A leucine on a strand near the C-terminus of the target, a bacterial AMIN domain-containing protein, stands out at this site: the starting antibody Fv both surrounds its side chain and hydrogen-bonds to its backbone.

Target sequence: MILSATLSLLILISTGQSPPATVSPITFKNETPIPVLVQVKSIFNGQLLRDRPYLIKPGETSPPIQIPGTKSVSISDSKSPRPLVQIPLPQTNEELLIAIVGTEKSMKLELRKPTN

Starting design: VH: EVQLQESGPSLVKPSQTLSLTCSVTGDSVTSHSWSWIRKFPGNKLEYMGYIDPSGGTFYHPSLKSRISITRDTSKNQYYLQLNSVTTEDTATYYCARLNGRYWGQGTSVTVSS VL: DIVLTQSPATLSVTPGDSVSLSCRASQSVGLNLHWYQQKSHESPRLLIKYAFLTISGIPSRFSGSGSGTDFTLSINSVETEDFGMYFCQQSYSKLYTFGGGTKLEIK

This is the structural model for those sequences.
């Protein structure tokens, strides 16, 4: 079961798993004109963890996502389950703010933090 | 805006110690990791080492016996010392935030008799 | 040490051409591969972090791709201001390393 950053630590403890050494948050900002669904998955200790999908309206930002392991993200139009973007996410100790930019046909990811 | 500026000698004699200062403005020297990088003649770049927020350091293994990176939080500066230099240490020296976003302008150092 | 091998060493092009610069790592670095541009008498400028994430203010003609050991920096329609050196850099290990660079020059 995959939950928000604060709940993820509590679930790891309740299952008897050690807290991960570092879980830096990743946040997505929707800079496209359409609502999108964002879902992060990870492989951690050989197990697939899936976060809940987040609906992000144009101009809005997801909650910080702090799940352990090797992560990937799927981004879809809110009206369709087919992903528009399905890519891996970096393994890093840096907090990241990633912008979803472009249009439905040209959707890309850009880094906003930690550029400051 | 974050800015970095190297200062120090442009000419050092072999066997002496090279000492450089990086002055940081717009950010705290204790809030990030800060690095020294050099570019040799022929355009080869080398990370020399860095200092982290806790004051811990990491050094390139080939330099470990003669390099020291330190900081002064009251001046918001960090420093490079490289002992026992040879002509092979001739390079442009840069200070940079470890994430690669901010660099100083570079300072040319020649090691020559 | 993780060795990064960039090819070609020199790439001669006419403005308007589209080009691809290669970086190959001696072992997997995941997505911990970054691209820099360095023009004569300037400091390196970060273009791409984590293989494909562009830096704010970098022109959209620059893009990155790859993971693991094989990485590409692409420049769509080279402009005269793009000529200079390009370096890849890995941050997978504590010992950060740079590639040997690719010189992009006017034909």
């Amino acid at each position: 079961m995959i939950l928000s950053a604060t709940l993820s630590l509590l679930i790891l403890i309740s299952t008897g798993q050690s807290p991960p050494a570092t879980v830096s948050p990743i946040t997505f900002k929707n800079e496209t004109p359409i609502p999108v669904l964002v879902q992060v998955k990870s492989i951690f200790n050989g197990q697939l963890l899936r976060d809940r999908p987040y609906l992000i309206k144009p101009g809005e930002t997801s909650p910080p996502i702090q799940i352990p392991g090797t992560k990937s993200v799927s981004i879809s139009d809110s009206k369709s389950p087919r992903p528009l973007v399905q890519i891996p996410l970096p393994q890093t100790n840096e907090e990241l703010l990633i912008a979803i930019v472009g249009t439905e046909k040209s959707m890309k990811l850009e880094l906003r933090k930690p550029t400051n | 805006e974050v800015q970095l500026q190297e200062s120090g000698p442009s000419l050092v004699k072999p066997s002496q110690t090279l000492s450089l200062t990086c002055s940081v403005t717009g950010d705290s020297v204790t809030s990030h990791s800060w690095s020294w990088i050099r570019k040799f003649p022929g355009n080869k770049l080398e990370y020399m080492g860095y200092i982290d927020p806790s004051g811990g350091t990491f050094y390139h293994p080939s330099l470990k016996s003669r390099i020291s990176i330190t900081r002064d939080t009251s001046k918001n500066q960090y420093y490079l010392q490289l002992n026992s230099v040879t002509t092979e240490d001739t390079a442009t020296y840069y200070c940079a935030r470890l994430n690669g976003r901010y660099w100083g302008q570079g300072t040319s150092v020649t090691v020559s008799s | 040490d993780i060795v990064l091998t960039q090819s070609p060493a020199t790439l001669s092009v006419t403005p308007g051409d589209s080009v691809s610069l290669s970086c190959r790592a001696s072992q997997s670095v995941g997505l911990n591969l970054h691209w820099y541009q360095q023009k004569s008498h300037e400091s390196p400028r970060l273009l791409i972090k984590y293989a494909f994430l562009t830096i704010s203010g970098i022109p959209s003609r620059f893009s990155g791709s790859g993971s693991g050991t094989d990485f590409t920096l692409s420049i769509n329609s080279v402009e005269t201001e793009d000529f200079g050196m390009y370096f890849c850099q890995q941050s997978y290990s504590k010992l950060y390393t740079f590639g040997g660079g690719t010189k992009l020059e006017i034909k």

Numbering runs sequentially along each chain, with no antibody scheme. The leucine is target L111, flanked by hydrophobic residues and the acidic target E94, and the Fv meets this surface mainly through CDR-L2. All structures and binding outcomes here are a model's predictions, and none comes from an experiment. Each step edits the template, the best design so far.

## Step 1: Three light-chain positions

What follows from light-chain L31→W in CDR-L1, with Y50→R and T54→S in CDR-L2?

Result: Predicted binding is much weaker, and the template stays. In the template, light-chain L31 rests on target P88, L89 and P90, light-chain Y50 hydrogen-bonds to target T92 and E94, and light-chain T54 pairs backbones with target L111. The model cannot place the variant reliably, and no single edit can be blamed.

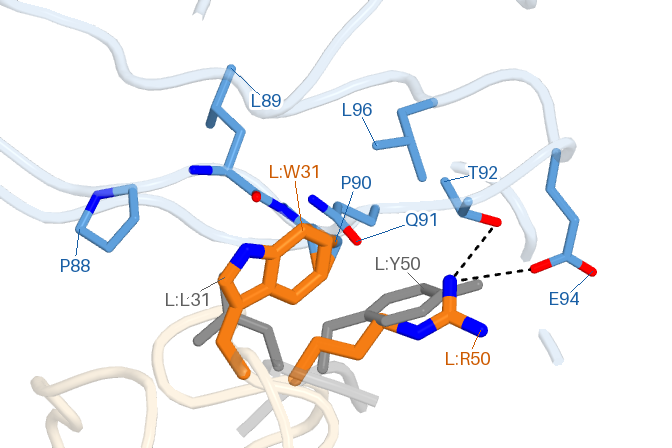
Light-chain L31→W and Y50→R near target P88, P90, T92 and E94, with old side chains in gray, new ones in orange and target residues in blue. In every panel, a dashed line is a polar contact in that particular model; a bond that most other predictions lack is treated as absent in the text.

## Step 2: A framework lysine

How does light-chain K49→H, just before CDR-L2, fare?

Result: Computed binding drops sharply, so the edit is discarded. The lysine forms a salt bridge with target E94 and leans on target L111, while the variant has no dependable binding position. Histidine, shorter and mostly uncharged, probably cannot maintain that bridge.

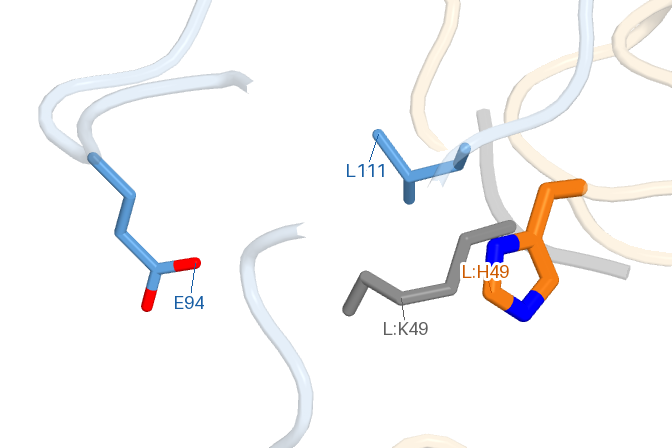
Light-chain K49→H beside target E94 and L111.

## Step 3: The base of CDR-H3

What does heavy-chain R97→F do?

Result: Predicted binding is stronger, and this becomes the template. The arginine only grazes target N116, and phenylalanine makes no lasting contact, so the contacts do not explain the gain.

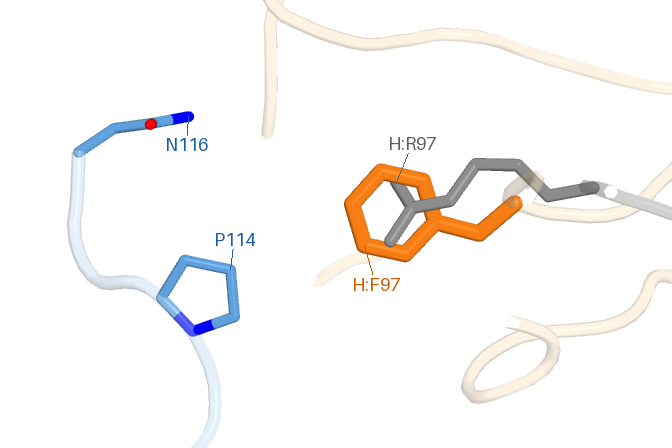
Heavy-chain R97→F with target P114 and N116.

## Step 4: Threonine to leucine

Does light-chain T54→L in CDR-L2 help or hurt?

Result: Computed binding goes up, and the edit is kept. The backbone hydrogen bond to target L111 persists, and the leucine now lies against target E110, plausibly because it reaches farther than threonine. Elsewhere, light-chain L53 also meets target E110, heavy-chain N99 meets target E94, and heavy-chain Y102 hydrogen-bonds to target K113.

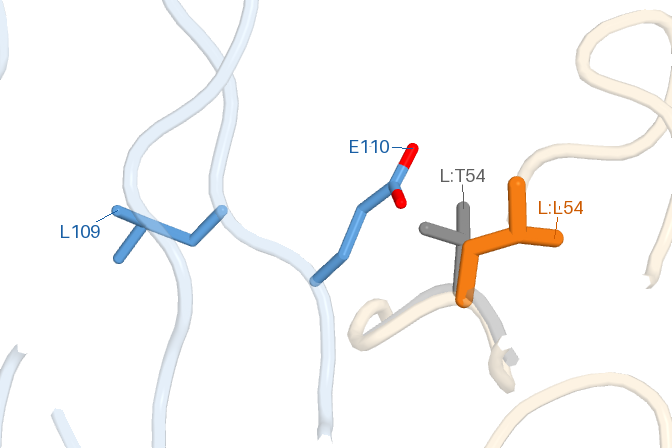
Light-chain T54→L beside target L109 and E110.

## Step 5: Leucine to tyrosine

What happens with light-chain L53→Y, next door in CDR-L2?

Result: The variant is far less likely to bind, by the model, and is set aside. The leucine nestles among target I98, L109, E110 and L111. With tyrosine the complex is uncertain, perhaps because a rigid ring fits this mostly hydrophobic patch poorly.

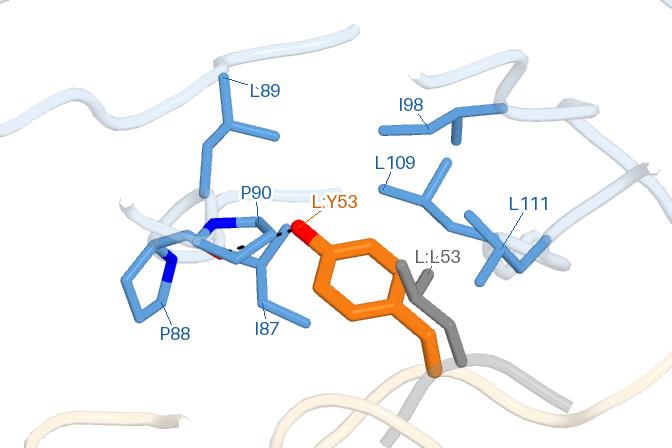
Light-chain L53→Y among target P90, I98, L109 and L111.

## Step 6: Tyrosine to isoleucine

What is the effect of light-chain Y50→I alone?

Result: Predicted binding is far weaker, so tyrosine stays. It covers target P90, T92 and L96 and hydrogen-bonds to target T92 and E94. The variant is not docked with any certainty. Isoleucine has neither the broad ring nor the hydroxyl, which suggests that hydrophobicity alone is insufficient here.

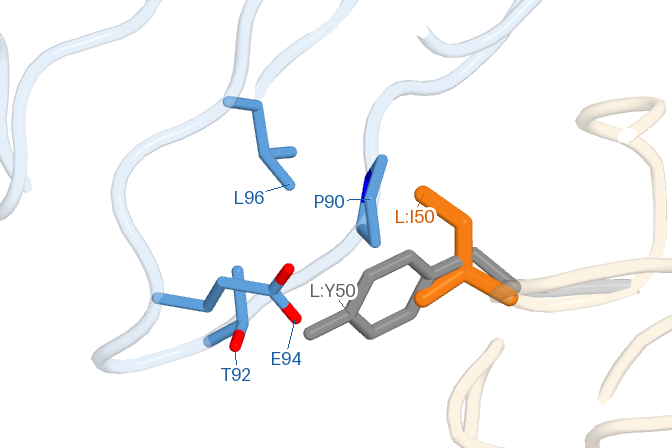
Light-chain Y50→I, overlaid on the template's pose, with target P90, T92, E94 and L96.

## Step 7: Edits on both chains

How do heavy-chain N99→Y and Y102→Q in CDR-H3 combine with light-chain Y50→T?

Result: Computed binding falls steeply, and none is kept. In the template, heavy-chain N99 touches target E94, heavy-chain Y102 bonds to target K113, and light-chain Y50 bonds to target T92 and E94. The variant yields no trustworthy complex. Given step 6, losing light-chain Y50 may be enough to explain this.

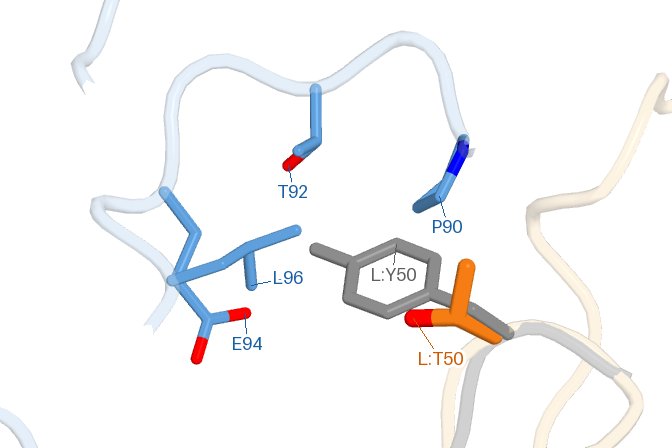
Light-chain Y50→T, overlaid on the template's pose, with target P90, T92, E94 and L96.

## Step 8: CDR-H3 and CDR-L2

What comes of heavy-chain N99→D and R101→W with light-chain F52→Y?

Result: The design is more likely to bind, by the model, and all three edits enter the template. Heavy-chain R101 only brushes target K113, whereas tryptophan spreads over target L111, R112, K113 and P114 and hydrogen-bonds to target E94. Light-chain Y52 keeps the ring contact with target I87 and adds a hydrogen bond to the backbone of target P88. Heavy-chain D99 still touches target E94, despite their like charges.

Nearby, light-chain S56 pairs with the backbone of target L111, heavy-chain Y102 shifts its hydrogen bond from target K113 to the P114 backbone, and light-chain L53 loses target I98 and E110. The tryptophan's broad face is a plausible contributor, but no edit is tested alone.

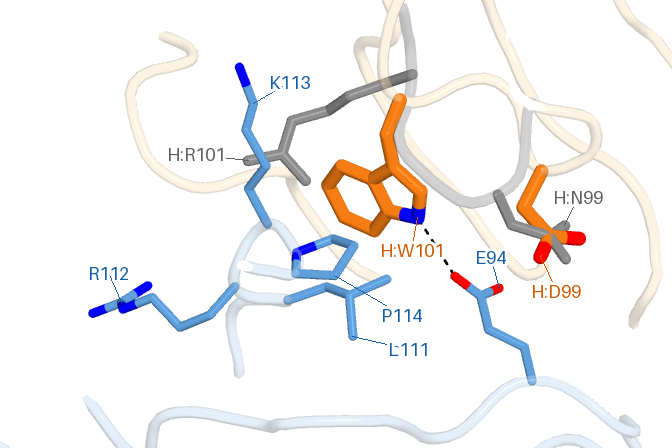
Heavy-chain R101→W and N99→D with target E94 and L111 through P114.

## Step 9: A histidine in CDR-H1

What does heavy-chain H32→N change?

Result: Predicted binding is weaker, and histidine remains. Neither residue touches the target consistently, yet light-chain N32 loses its hydrogen bond to the backbone of target Q91, and light-chain L53 leaves target L109. The effect is presumably indirect.

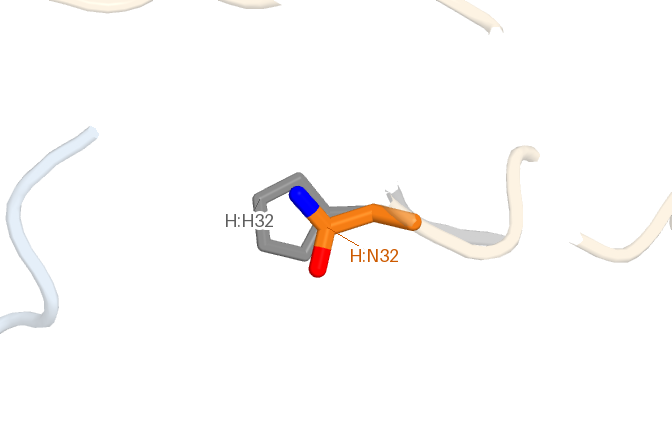
Heavy-chain H32→N, with no target residue near enough to draw.

## Step 10: Two tyrosines and a leucine

How does heavy-chain Y102→W fare with light-chain Y50→N and L54→E?

Result: Computed binding goes down a long way, leaving the template unchanged. There, heavy-chain Y102 contacts target K113 and P114, light-chain Y50 bonds to target T92 and E94, and light-chain L54 pairs with target L111. The variant's placement is unresolved. Removing light-chain Y50 is again suspect, and a glutamate near target E110 could add repulsion.

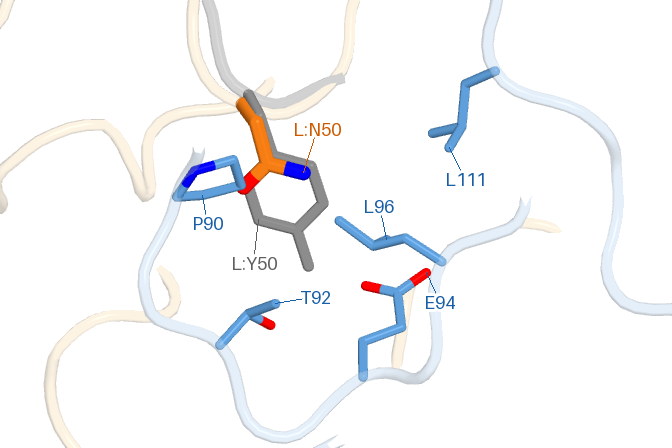
Light-chain Y50→N with target P90, T92, E94, L96 and L111.

## Step 11: Glutamate and methionine

What follows from heavy-chain W101→E with light-chain I55→M in CDR-L2?

Result: By the model, this design is much less likely to bind, and both edits are dropped. Both original residues press on target L111, with the tryptophan extending to target P114. No convincing complex emerges for the variant. Trading a large ring for a negative charge near target E94 is probably costly, though the methionine's share is unknown.

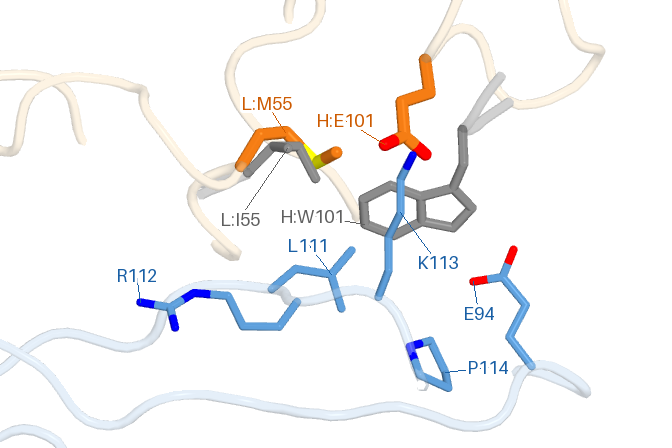
Heavy-chain W101→E and light-chain I55→M with target E94 and L111 through P114.

## Step 12: CDR-H3 and CDR-L3

What happens when heavy-chain F97→R, reversing step 3, accompanies light-chain L95→Q?

Result: Predicted binding is stronger, and both edits carry forward. The arginine skims target P114 and N116, while the phenylalanine and both residues at light-chain 95 lack stable contacts. Light-chain L53 regains target I98 and L111, and light-chain L54 regains target E110. Heavy-chain D99 stops pressing on target E94, and heavy-chain W101 and Y102 lose their hydrogen bonds. The interface seems to resettle toward CDR-L2, but neither edit can take sole credit.

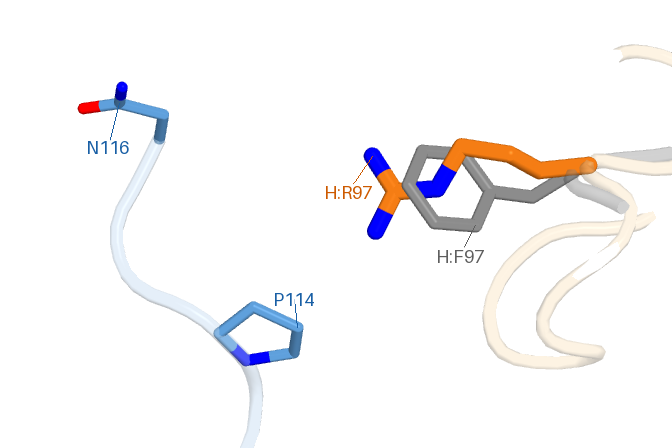
Heavy-chain F97→R with target P114 and N116.

## Step 13: Leucine to tryptophan

How does the design respond to light-chain L53→W?

Result: Computed binding is much lower, so leucine stays. Tryptophan keeps target I98, L109 and L111, leaves E110, and reaches I87, L89 and P90. Despite some new contacts elsewhere, light-chain L31 loses its hold on target P88, L89 and P90, suggesting that the bulky ring displaces it.

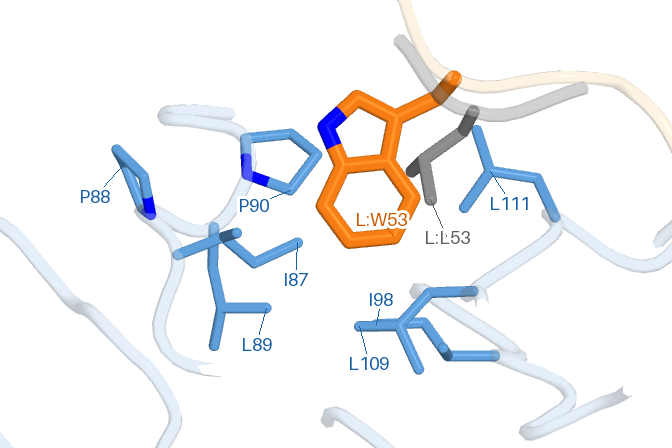
Light-chain L53→W among target I87 through P90, I98, L109 and L111.

## Step 14: Two charges

What do heavy-chain Y102→E and light-chain L54→K do together?

Result: Predicted binding is about the same, and the template is retained. The glutamate replaces packing against target K113 with a salt bridge. The lysine keeps the leucine's contacts and adds a salt bridge to target E110. Desolvating these charges may offset the gain, as may heavy-chain R97 now lying near the positive target K113.

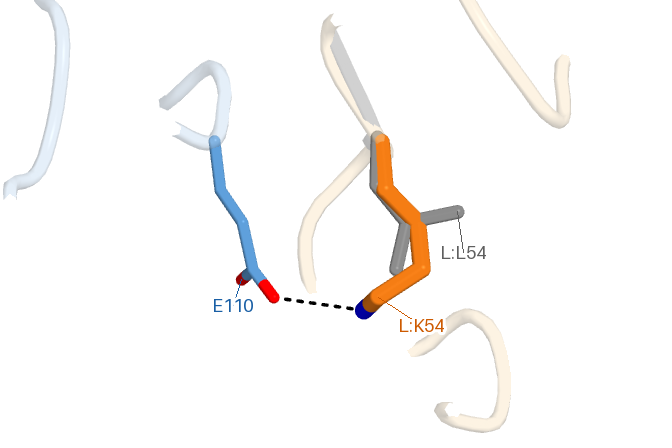
Light-chain L54→K beside target E110.

## Step 15: Leucine to phenylalanine

What is the outcome of light-chain L53→F?

Result: Predicted binding is much weaker, and the edit is rejected. Phenylalanine keeps target I98, L109 and L111 and exchanges E110 for P90. That small shift hardly explains the loss, but all three aromatics tried here fare poorly, which points to shape.

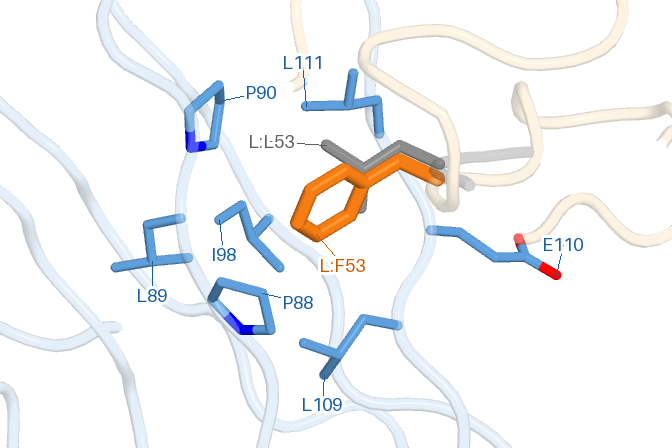
Light-chain L53→F among target P90, I98, L109, E110 and L111.

## What the target asks of a binder

The best design is the template from step 12, with far stronger predicted binding than the start. It carries heavy-chain N99→D and R101→W, and light-chain F52→Y, T54→L and L95→Q.

Final design: VH: EVQLQESGPSLVKPSQTLSLTCSVTGDSVTSHSWSWIRKFPGNKLEYMGYIDPSGGTFYHPSLKSRISITRDTSKNQYYLQLNSVTTEDTATYYCARLDGWYWGQGTSVTVSS VL: DIVLTQSPATLSVTPGDSVSLSCRASQSVGLNLHWYQQKSHESPRLLIKYAYLLISGIPSRFSGSGSGTDFTLSINSVETEDFGMYFCQQSYSKQYTFGGGTKLEIK

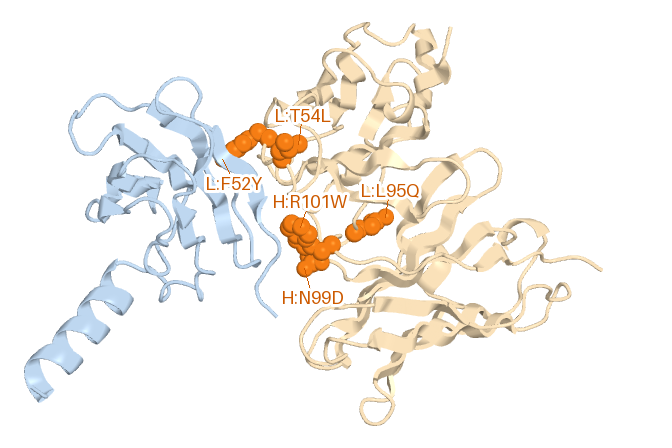
The whole final complex, with the target in pale blue, the binder in pale orange and side chains that differ from the start as orange spheres.

The predictions favor a CDR-L2 that pairs backbones with target L111 through light-chain positions 54 and 56. Around it, they favor lysine at light-chain 49 for target E94, tyrosine at light-chain 50 for target P90, T92 and E94, and leucine at light-chain 53 for target I98, L109 and L111. Light-chain 54 suits a side chain long enough to reach target E110, such as leucine or perhaps lysine.

On evidence from combined edits, the predictions also favor tryptophan at heavy-chain 101 over target L111 through P114, tyrosine at light-chain 52, and retained aliphatic residues at light-chain 31 and 55. They argue against aromatics at light-chain 53, replacing light-chain K49 or Y50, and assuming that extra contacts or salt bridges must improve a design.